The target was a TOPRIM domain-containing protein from Geoglobus, possibly just one domain of it.

Target sequence: MIGLREFEKLLRLIEELRIESESGAVILVEGRKDTIALRKLGVRGEIIETSTTSNHSIFDAVGERKVVIFTDWDNKGKKLKTRLSELFRNADTGIWDGVSAITGRYIHSVEELPDFIESLYIHHRKRM

Starting nanobody, numbered sequentially rather than by an antibody scheme: QVQLQESGGGLVQPGGSLRLSCAASGSISSIYVMGWYRQAPGKQREQVATIIGNFLTRYADSVKGRFTISRDNAKNTVYLQMNSLKPEDTAVYYCNAQYFGSSGITRESWGQGTQVTVSS

A model of the two together, with the target as the first chain:
Amino acid sequence: MIGLREFEKLLRLIEELRIESESGAVILVEGRKDTIALRKLGVRGEIIETSTTSNHSIFDAVGERKVVIFTDWDNKGKKLKTRLSELFRNADTGIWDGVSAITGRYIHSVEELPDFIESLYIHHRKRM
Amino acid sequence: QVQLQESGGGLVQPGGSLRLSCAASGSISSIYVMGWYRQAPGKQREQVATIIGNFLTRYADSVKGRFTISRDNAKNTVYLQMNSLKPEDTAVYYCNAQYFGSSGITRESWGQGTQVTVSS
């Protein structure tokens, strides 16, 4: 289980994602389960599910807005992150980098984040 | 150090609503969980609602669908909106904050409590 410093960093990274979304950034995920997970984490702005949306449609929807790439961090998700960051020059991958570095030994996907954060809270609550 | 001040309690009829507020002061940037607990006479204090970070909410089963926790970061205040109140909700409600200490430990602060009484 990750320690308290890493838990604090994880929460701050999720807050950054929420703030980017509130500020008008478009978040790119793989699919519907990732969208559901991000809504549980309070992400309220536009999310595009890249598995069901053509690159042309993504470009049209994004326009001049900032892009945040938030795919899974398994092998498939890493490859997709790389491809999307090459397609979108203004894309931010820093939040992805931070979250995957903290969580990657334990979970591999965006959809796992809400339950993982809850389990961390419960774990550290018991240690109080 | 984190200090907590509750407000908004009172007397209300069954089916009514109240909104509790809890303002945090002091070392507030290190707070990672805020929440509400309640204690009825002769019973143990129980969790009512918590919010992890600024986003992930948790509720006791007895209040799901009736109570809503929210947080206003600009005011460093957490709220508990209590709707469809029942006599069983009668208790002293306490605000709680959990925060990261400087040495990699967590700390906890409690408010003084605010009385909520649901009676016809």

All the structures and binding outcomes described here came from prediction, not experiment.

The first mutant had glutamate in place of Gln98 and arginine in place of Ser103, both in CDR3, and predicted affinity hardly moved. Like the glutamine, Glu98 hydrogen-bonded to the target's Tyr121, though it now leaned on that residue instead of Met128. Position 103 made no lasting contact either way. The starting nanobody remained the current lead.

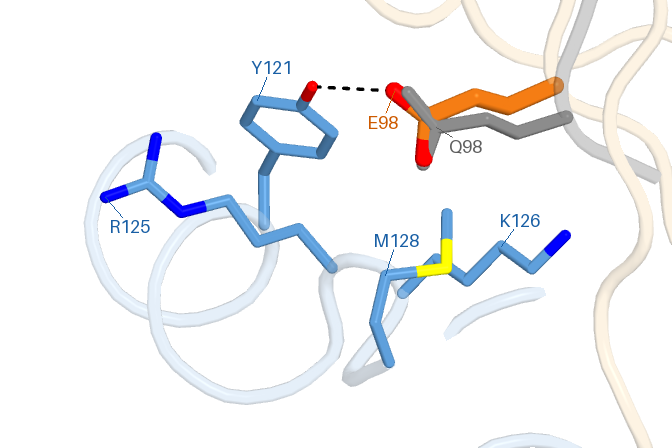
Glutamate in place of Gln98 near target Tyr121 and Met128, with the old side chain gray, the new one orange and target residues blue. These views use one predicted model apiece and draw its polar contacts as dashes; the text follows the consensus of the predictions, so the two can differ.

Isoleucine in place of Val33 (CDR1), with tyrosine in place of Ile52 (CDR2), was predicted to destabilize the complex severely. Both original side chains had rested against the target's Tyr121, and the mutant could not be placed reliably. Enlarging both may have crowded that ring.

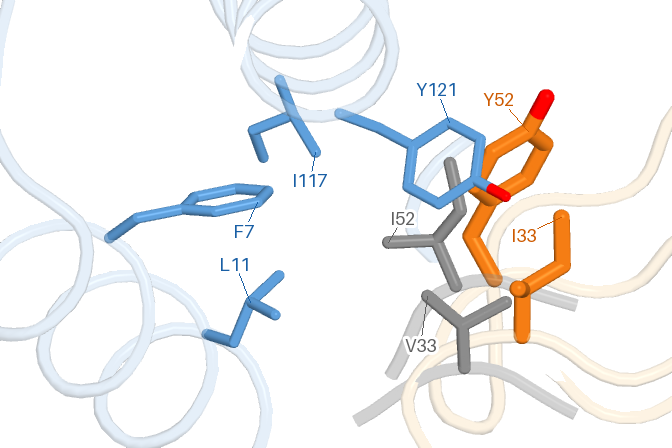
Isoleucine in place of Val33 and tyrosine in place of Ile52, with target Phe7, Leu11, Ile117 and Tyr121.

With glutamate in place of Ser29 (CDR1) and tyrosine in place of Phe55 (CDR2), predicted affinity fell sharply. No convincing binding mode emerged. Ser29 had only grazed the target's Arg12, whereas Phe55 had nestled among its Leu11, Ile14, Arg18 and Leu41. An added hydroxyl might suit that largely nonpolar patch poorly, although the glutamate could also have been responsible.

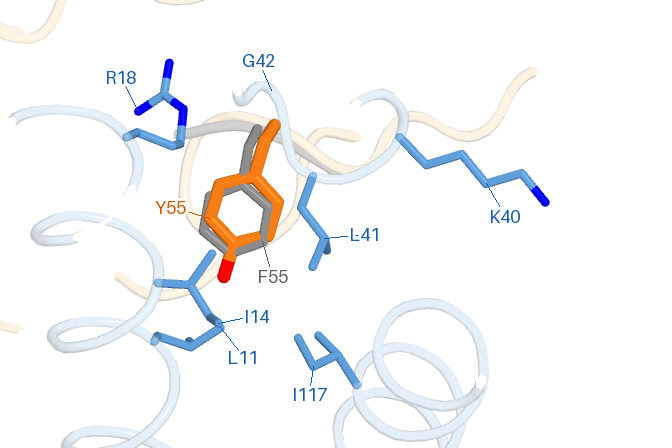
Tyrosine in place of Phe55, among target Leu11, Ile14, Arg18 and Leu41.

A mutant with glutamate in place of Val33 and arginine in place of Gln98 was far less likely to bind, by the model. Its position on the target was uncertain. Val33 had touched the target's Tyr121 and Gln98 had hydrogen-bonded to it, so two charges arrived where they may have been costly to bury.

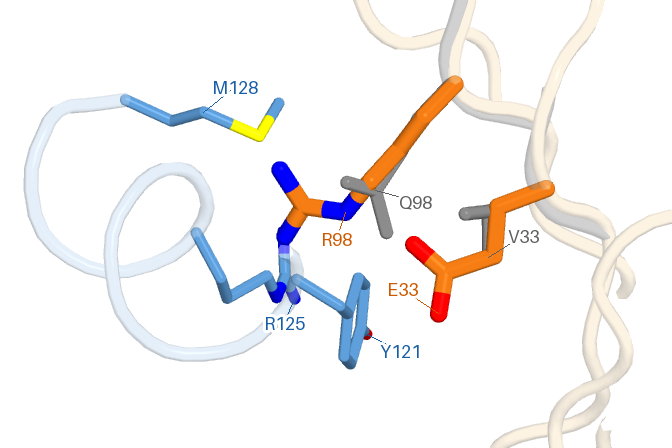
Glutamate in place of Val33 and arginine in place of Gln98, overlaid on the earlier pose by target Tyr121, Arg125 and Met128.

Phenylalanine in place of Leu56 (CDR2), together with histidine in place of Glu108 (CDR3), was computed to be highly unfavorable. The model settled on no dependable arrangement. Leu56 had lain against the target's Ile117 and Glu118, where a rigid ring may not have fitted, and histidine removed the negative charge that had paired with the target's Arg125.

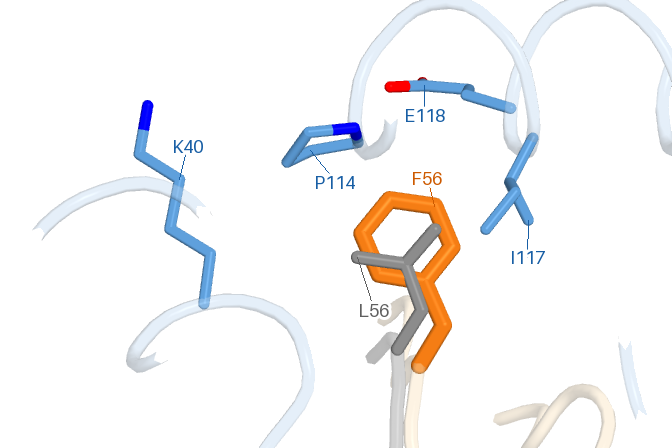
Phenylalanine in place of Leu56, beside target Pro114, Ile117 and Glu118.

Combining tyrosine in place of Ile52 with arginine in place of Gln98 caused a steep fall in predicted affinity. Again there was no trustworthy complex to inspect. Both mutations altered partners of the target's Tyr121, suggesting limited room there, but neither was tested alone.

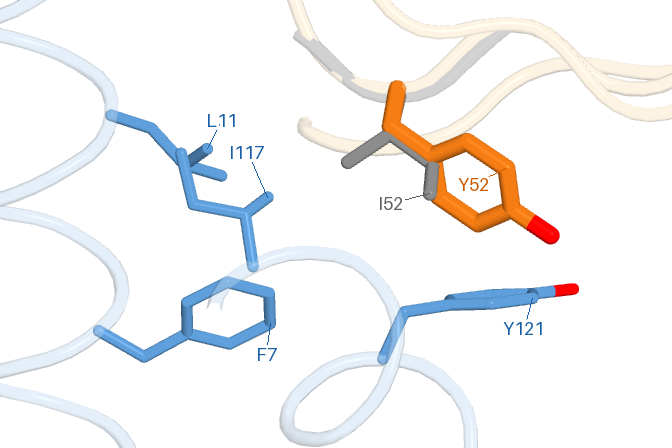
Tyrosine in place of Ile52, overlaid on the earlier pose near target Leu11, Ile117 and Tyr121.

Arginine in place of Ser103 and serine in place of Thr106, both in CDR3, were predicted to stabilize the complex. Ser106 kept the threonine's contacts with target Leu4 and Met128, while Arg103 just reached target Arg5. The nanobody's framework Tyr37 gained packing against target Arg125, but its Asn54 and Gln98 lost hydrogen bonds to target Glu15 and Tyr121, respectively. These contacts did not explain the gain. This mutant became the current lead.

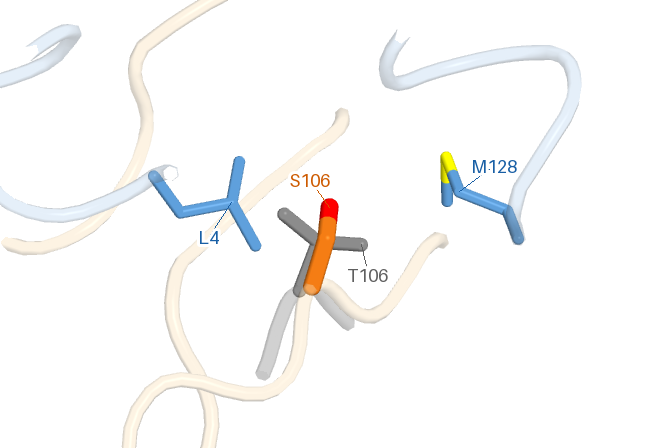
Serine in place of Thr106, with target Leu4 and Met128.

Isoleucine in place of Val33, paired with proline in place of Ile105 (CDR3), was computed to be strongly unfavorable. Ile33 still met the target's Tyr121, but Pro105 gave up a faint contact with target Leu4, and the neighboring Ser106 left target Met128. The nanobody's Asn54 regained its hydrogen bond. Proline may have distorted the loop, though both mutants carrying Ile33 had now fared badly.

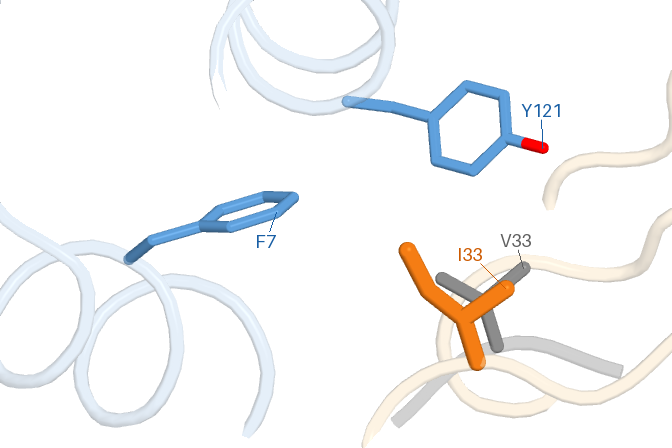
Isoleucine in place of Val33, by target Phe7 and Tyr121.

Next came alanine in place of Val33 and glutamine in place of Leu56, and predicted affinity rose. Alanine was enough to keep contact with the target's Tyr121. Gln56 preserved the leucine's packing against target Pro114 and Ile117, and its amide added a hydrogen bond to the Pro114 backbone. Elsewhere, the nanobody's Phe55 reached target Ile117 and its Arg45 reached Met128, while its Tyr37 lost Arg125 and its Tyr32 lost Leu11. Less bulk at 33, the new bond, or both may have helped. The pair joined the current lead.

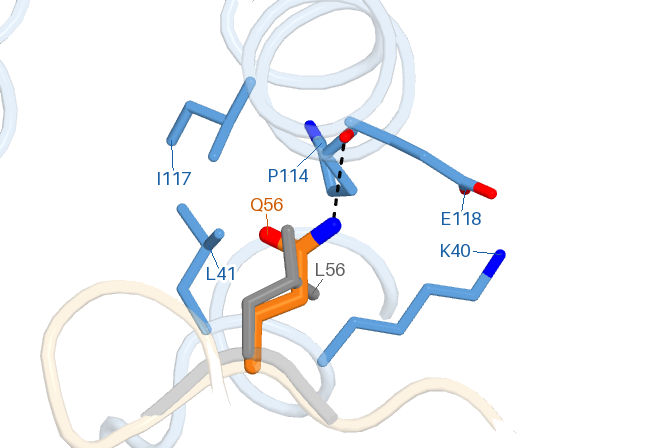
Glutamine in place of Leu56, next to target Pro114, Ile117 and Glu118.

Phenylalanine in place of Tyr32 (CDR1) and proline in place of Glu108 made binding much less likely, by the model. The mutant had no well-defined placement. In the current lead, Tyr32 lay against target Leu4 and Phe7, and Glu108 against target Lys126. Losing the hydroxyl may have mattered, as may losing the acid or constraining the CDR3 backbone.

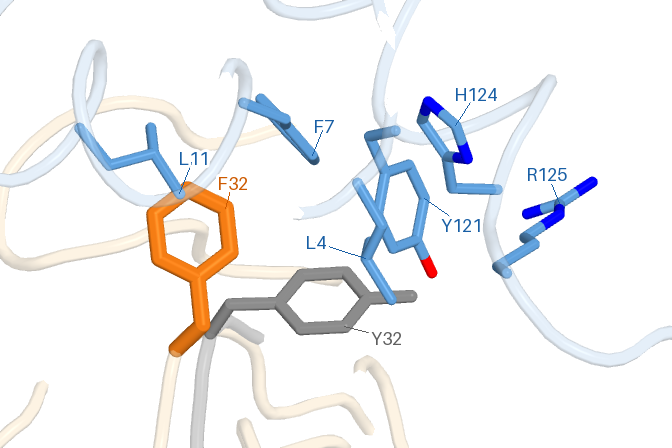
Phenylalanine in place of Tyr32, overlaid on the earlier pose near target Leu4, Phe7 and Tyr121.

Leucine in place of Phe100, with serine in place of Arg107, both in CDR3, was computed to be favorable. Phenylalanine had touched target Leu4 and Glu8, and leucine touched Leu4 and Arg5. The nanobody also gained a backbone hydrogen bond from Ser29 to target Arg12, and packing between Ile52 and target Leu11. Position 107 only skimmed target Lys126 before and after. The smaller leucine may have let the loops settle closer, and removing a positive charge near the lysine may also have helped. Both mutations entered the current lead.

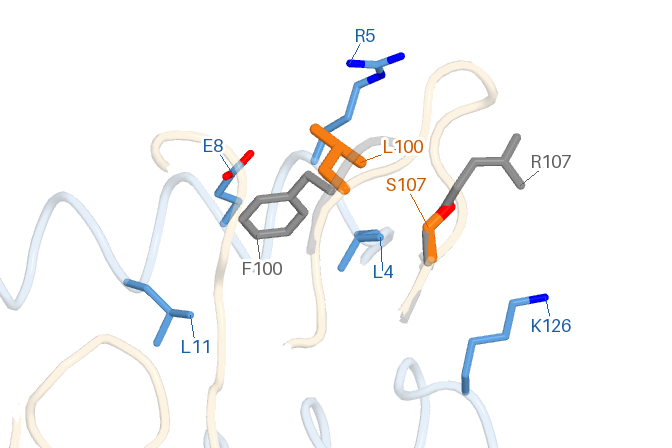
Leucine in place of Phe100 and serine in place of Arg107, with target Leu4, Arg5, Glu8 and Lys126.

Asparagine in place of Ser30 (CDR1) and phenylalanine in place of Leu100 were predicted to destabilize the complex. Asn30 lost the serine's light touch on target Glu8. The restored ring returned to target Leu4 and Glu8, and the contacts just gained by the nanobody's Ser29 and Ile52 disappeared. That fitted a preference for leucine at 100, although the asparagine could have contributed.

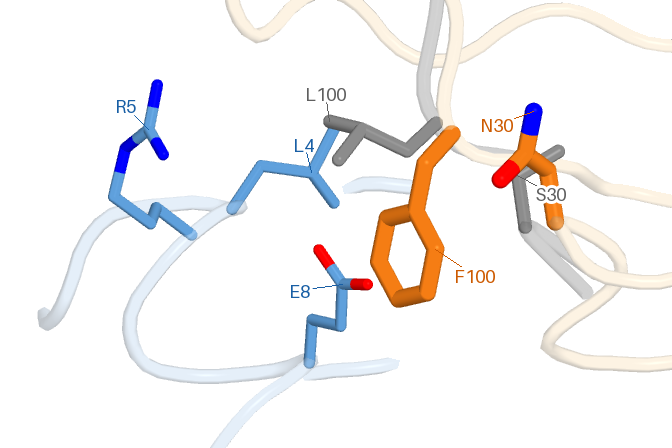
Asparagine in place of Ser30 and phenylalanine in place of Leu100, by target Leu4, Arg5 and Glu8.

With tryptophan in place of Phe55 and proline in place of Arg103, predicted affinity dropped a long way. Tryptophan kept the phenylalanine's contacts and added target Glu15. Pro103 brushed target Arg5, which the nanobody's Leu100 no longer reached, and the nanobody's Tyr32 gained a hydrogen bond to the backbone of target His124. The contacts gave little reason for so large a loss, but an oversized ring or a stiffened loop was plausible.

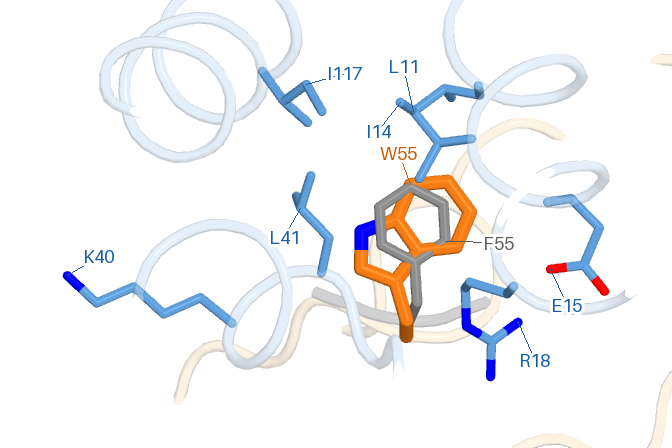
Tryptophan in place of Phe55, among target Leu11, Ile14, Glu15, Arg18 and Leu41.

Serine in place of Tyr32, alongside isoleucine in place of Asn54 (CDR2), was predicted to destabilize the complex greatly. The nanobody adopted a different pose. Tyr32 had covered target Leu4 and Phe7, whereas the serine only grazed target Tyr121. The weak contacts of position 54 moved from target Glu15 and Arg18 to Lys40 and Arg44. Removing the ring may have cost the nanobody an anchor.

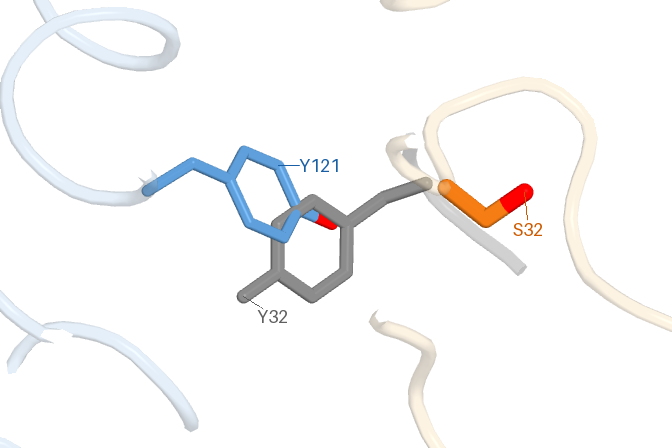
Serine in place of Tyr32 near target Tyr121, with the old binder overlaid on the new pose.

Tryptophan in place of Tyr32 and isoleucine in place of Leu100 were computed to be very unfavorable. The model could not position this mutant with confidence. Both original residues had touched the target's Leu4, so a wider ring and a side chain branched nearer the backbone may have spoiled a close fit.

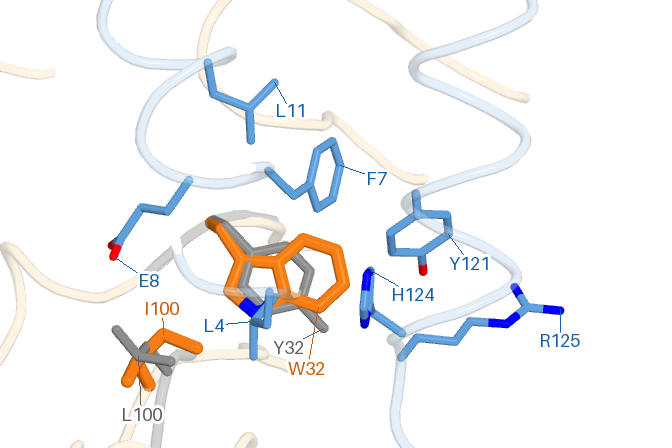
Tryptophan in place of Tyr32 and isoleucine in place of Leu100, overlaid on the earlier pose around target Leu4, Phe7 and Glu8.

A mutant with asparagine in place of Ser30 and glutamate in place of Gln98 was less likely to bind, by the model. The marginal contact of position 30 shifted from target Glu8 to Arg12. Glu98 formed a salt bridge with target Arg125 and a hydrogen bond to Tyr121, but lacked the glutamine's bond to the Lys126 backbone. The nanobody's Ser106 and Glu108 also lost their holds on target His124 and Lys126, respectively, which may have outweighed the gains. Asn30, present in both this and an earlier setback, was another possible cause.

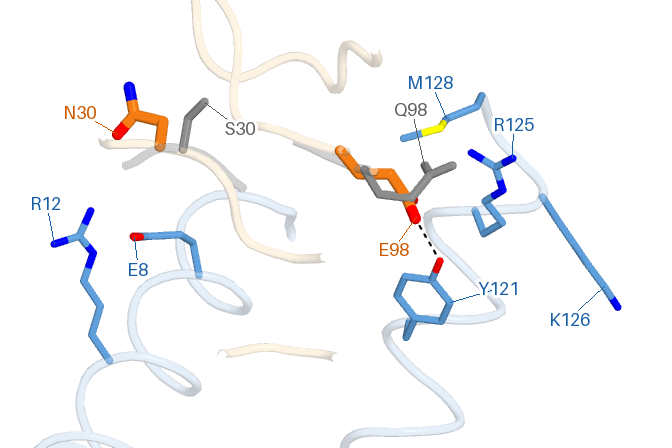
Asparagine in place of Ser30 and glutamate in place of Gln98, with target Glu8, Arg12, Tyr121, Arg125 and Lys126.

The best design overall therefore carried the mutations to Ala33, Gln56, Leu100, Arg103, Ser106 and Ser107. It had a confidently modelled interface and was predicted to bind far better than the start.

Final sequence: QVQLQESGGGLVQPGGSLRLSCAASGSISSIYAMGWYRQAPGKQREQVATIIGNFQTRYADSVKGRFTISRDNAKNTVYLQMNSLKPEDTAVYYCNAQYLGSRGISSESWGQGTQVTVSS

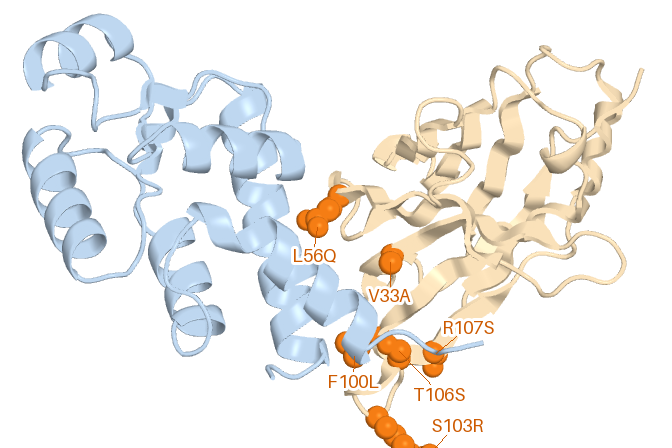
The whole final complex, with the target pale blue, the nanobody pale orange and side chains that differ from the start as orange spheres.

The predictions favored close-fitting, largely nonpolar side chains on the target's helices. The nanobody's Phe55 covered target Leu11, Ile14, Arg18 and Leu41, while its Tyr32 and Leu100 shared target Leu4. A small residue at 33, with Thr50, Ile52 and Arg58, surrounded target Tyr121. Polar partners completed the interface. Arg58 paired with target Glu118, and Gln56, Gln98 and Ser106 hydrogen-bonded to the target backbone at Pro114, Lys126 and His124, respectively. Ser29 made a backbone hydrogen bond with target Arg12, and Glu108 lay against target Lys126.

Because mutations always came in pairs, individual preferences remained inferences. With that caveat, the predictions argued against added bulk or charge at nanobody position 33, larger rings at 55, tyrosine at 52, arginine at 98, asparagine at 30, replacing Tyr32 or Glu108, and introducing proline into CDR3.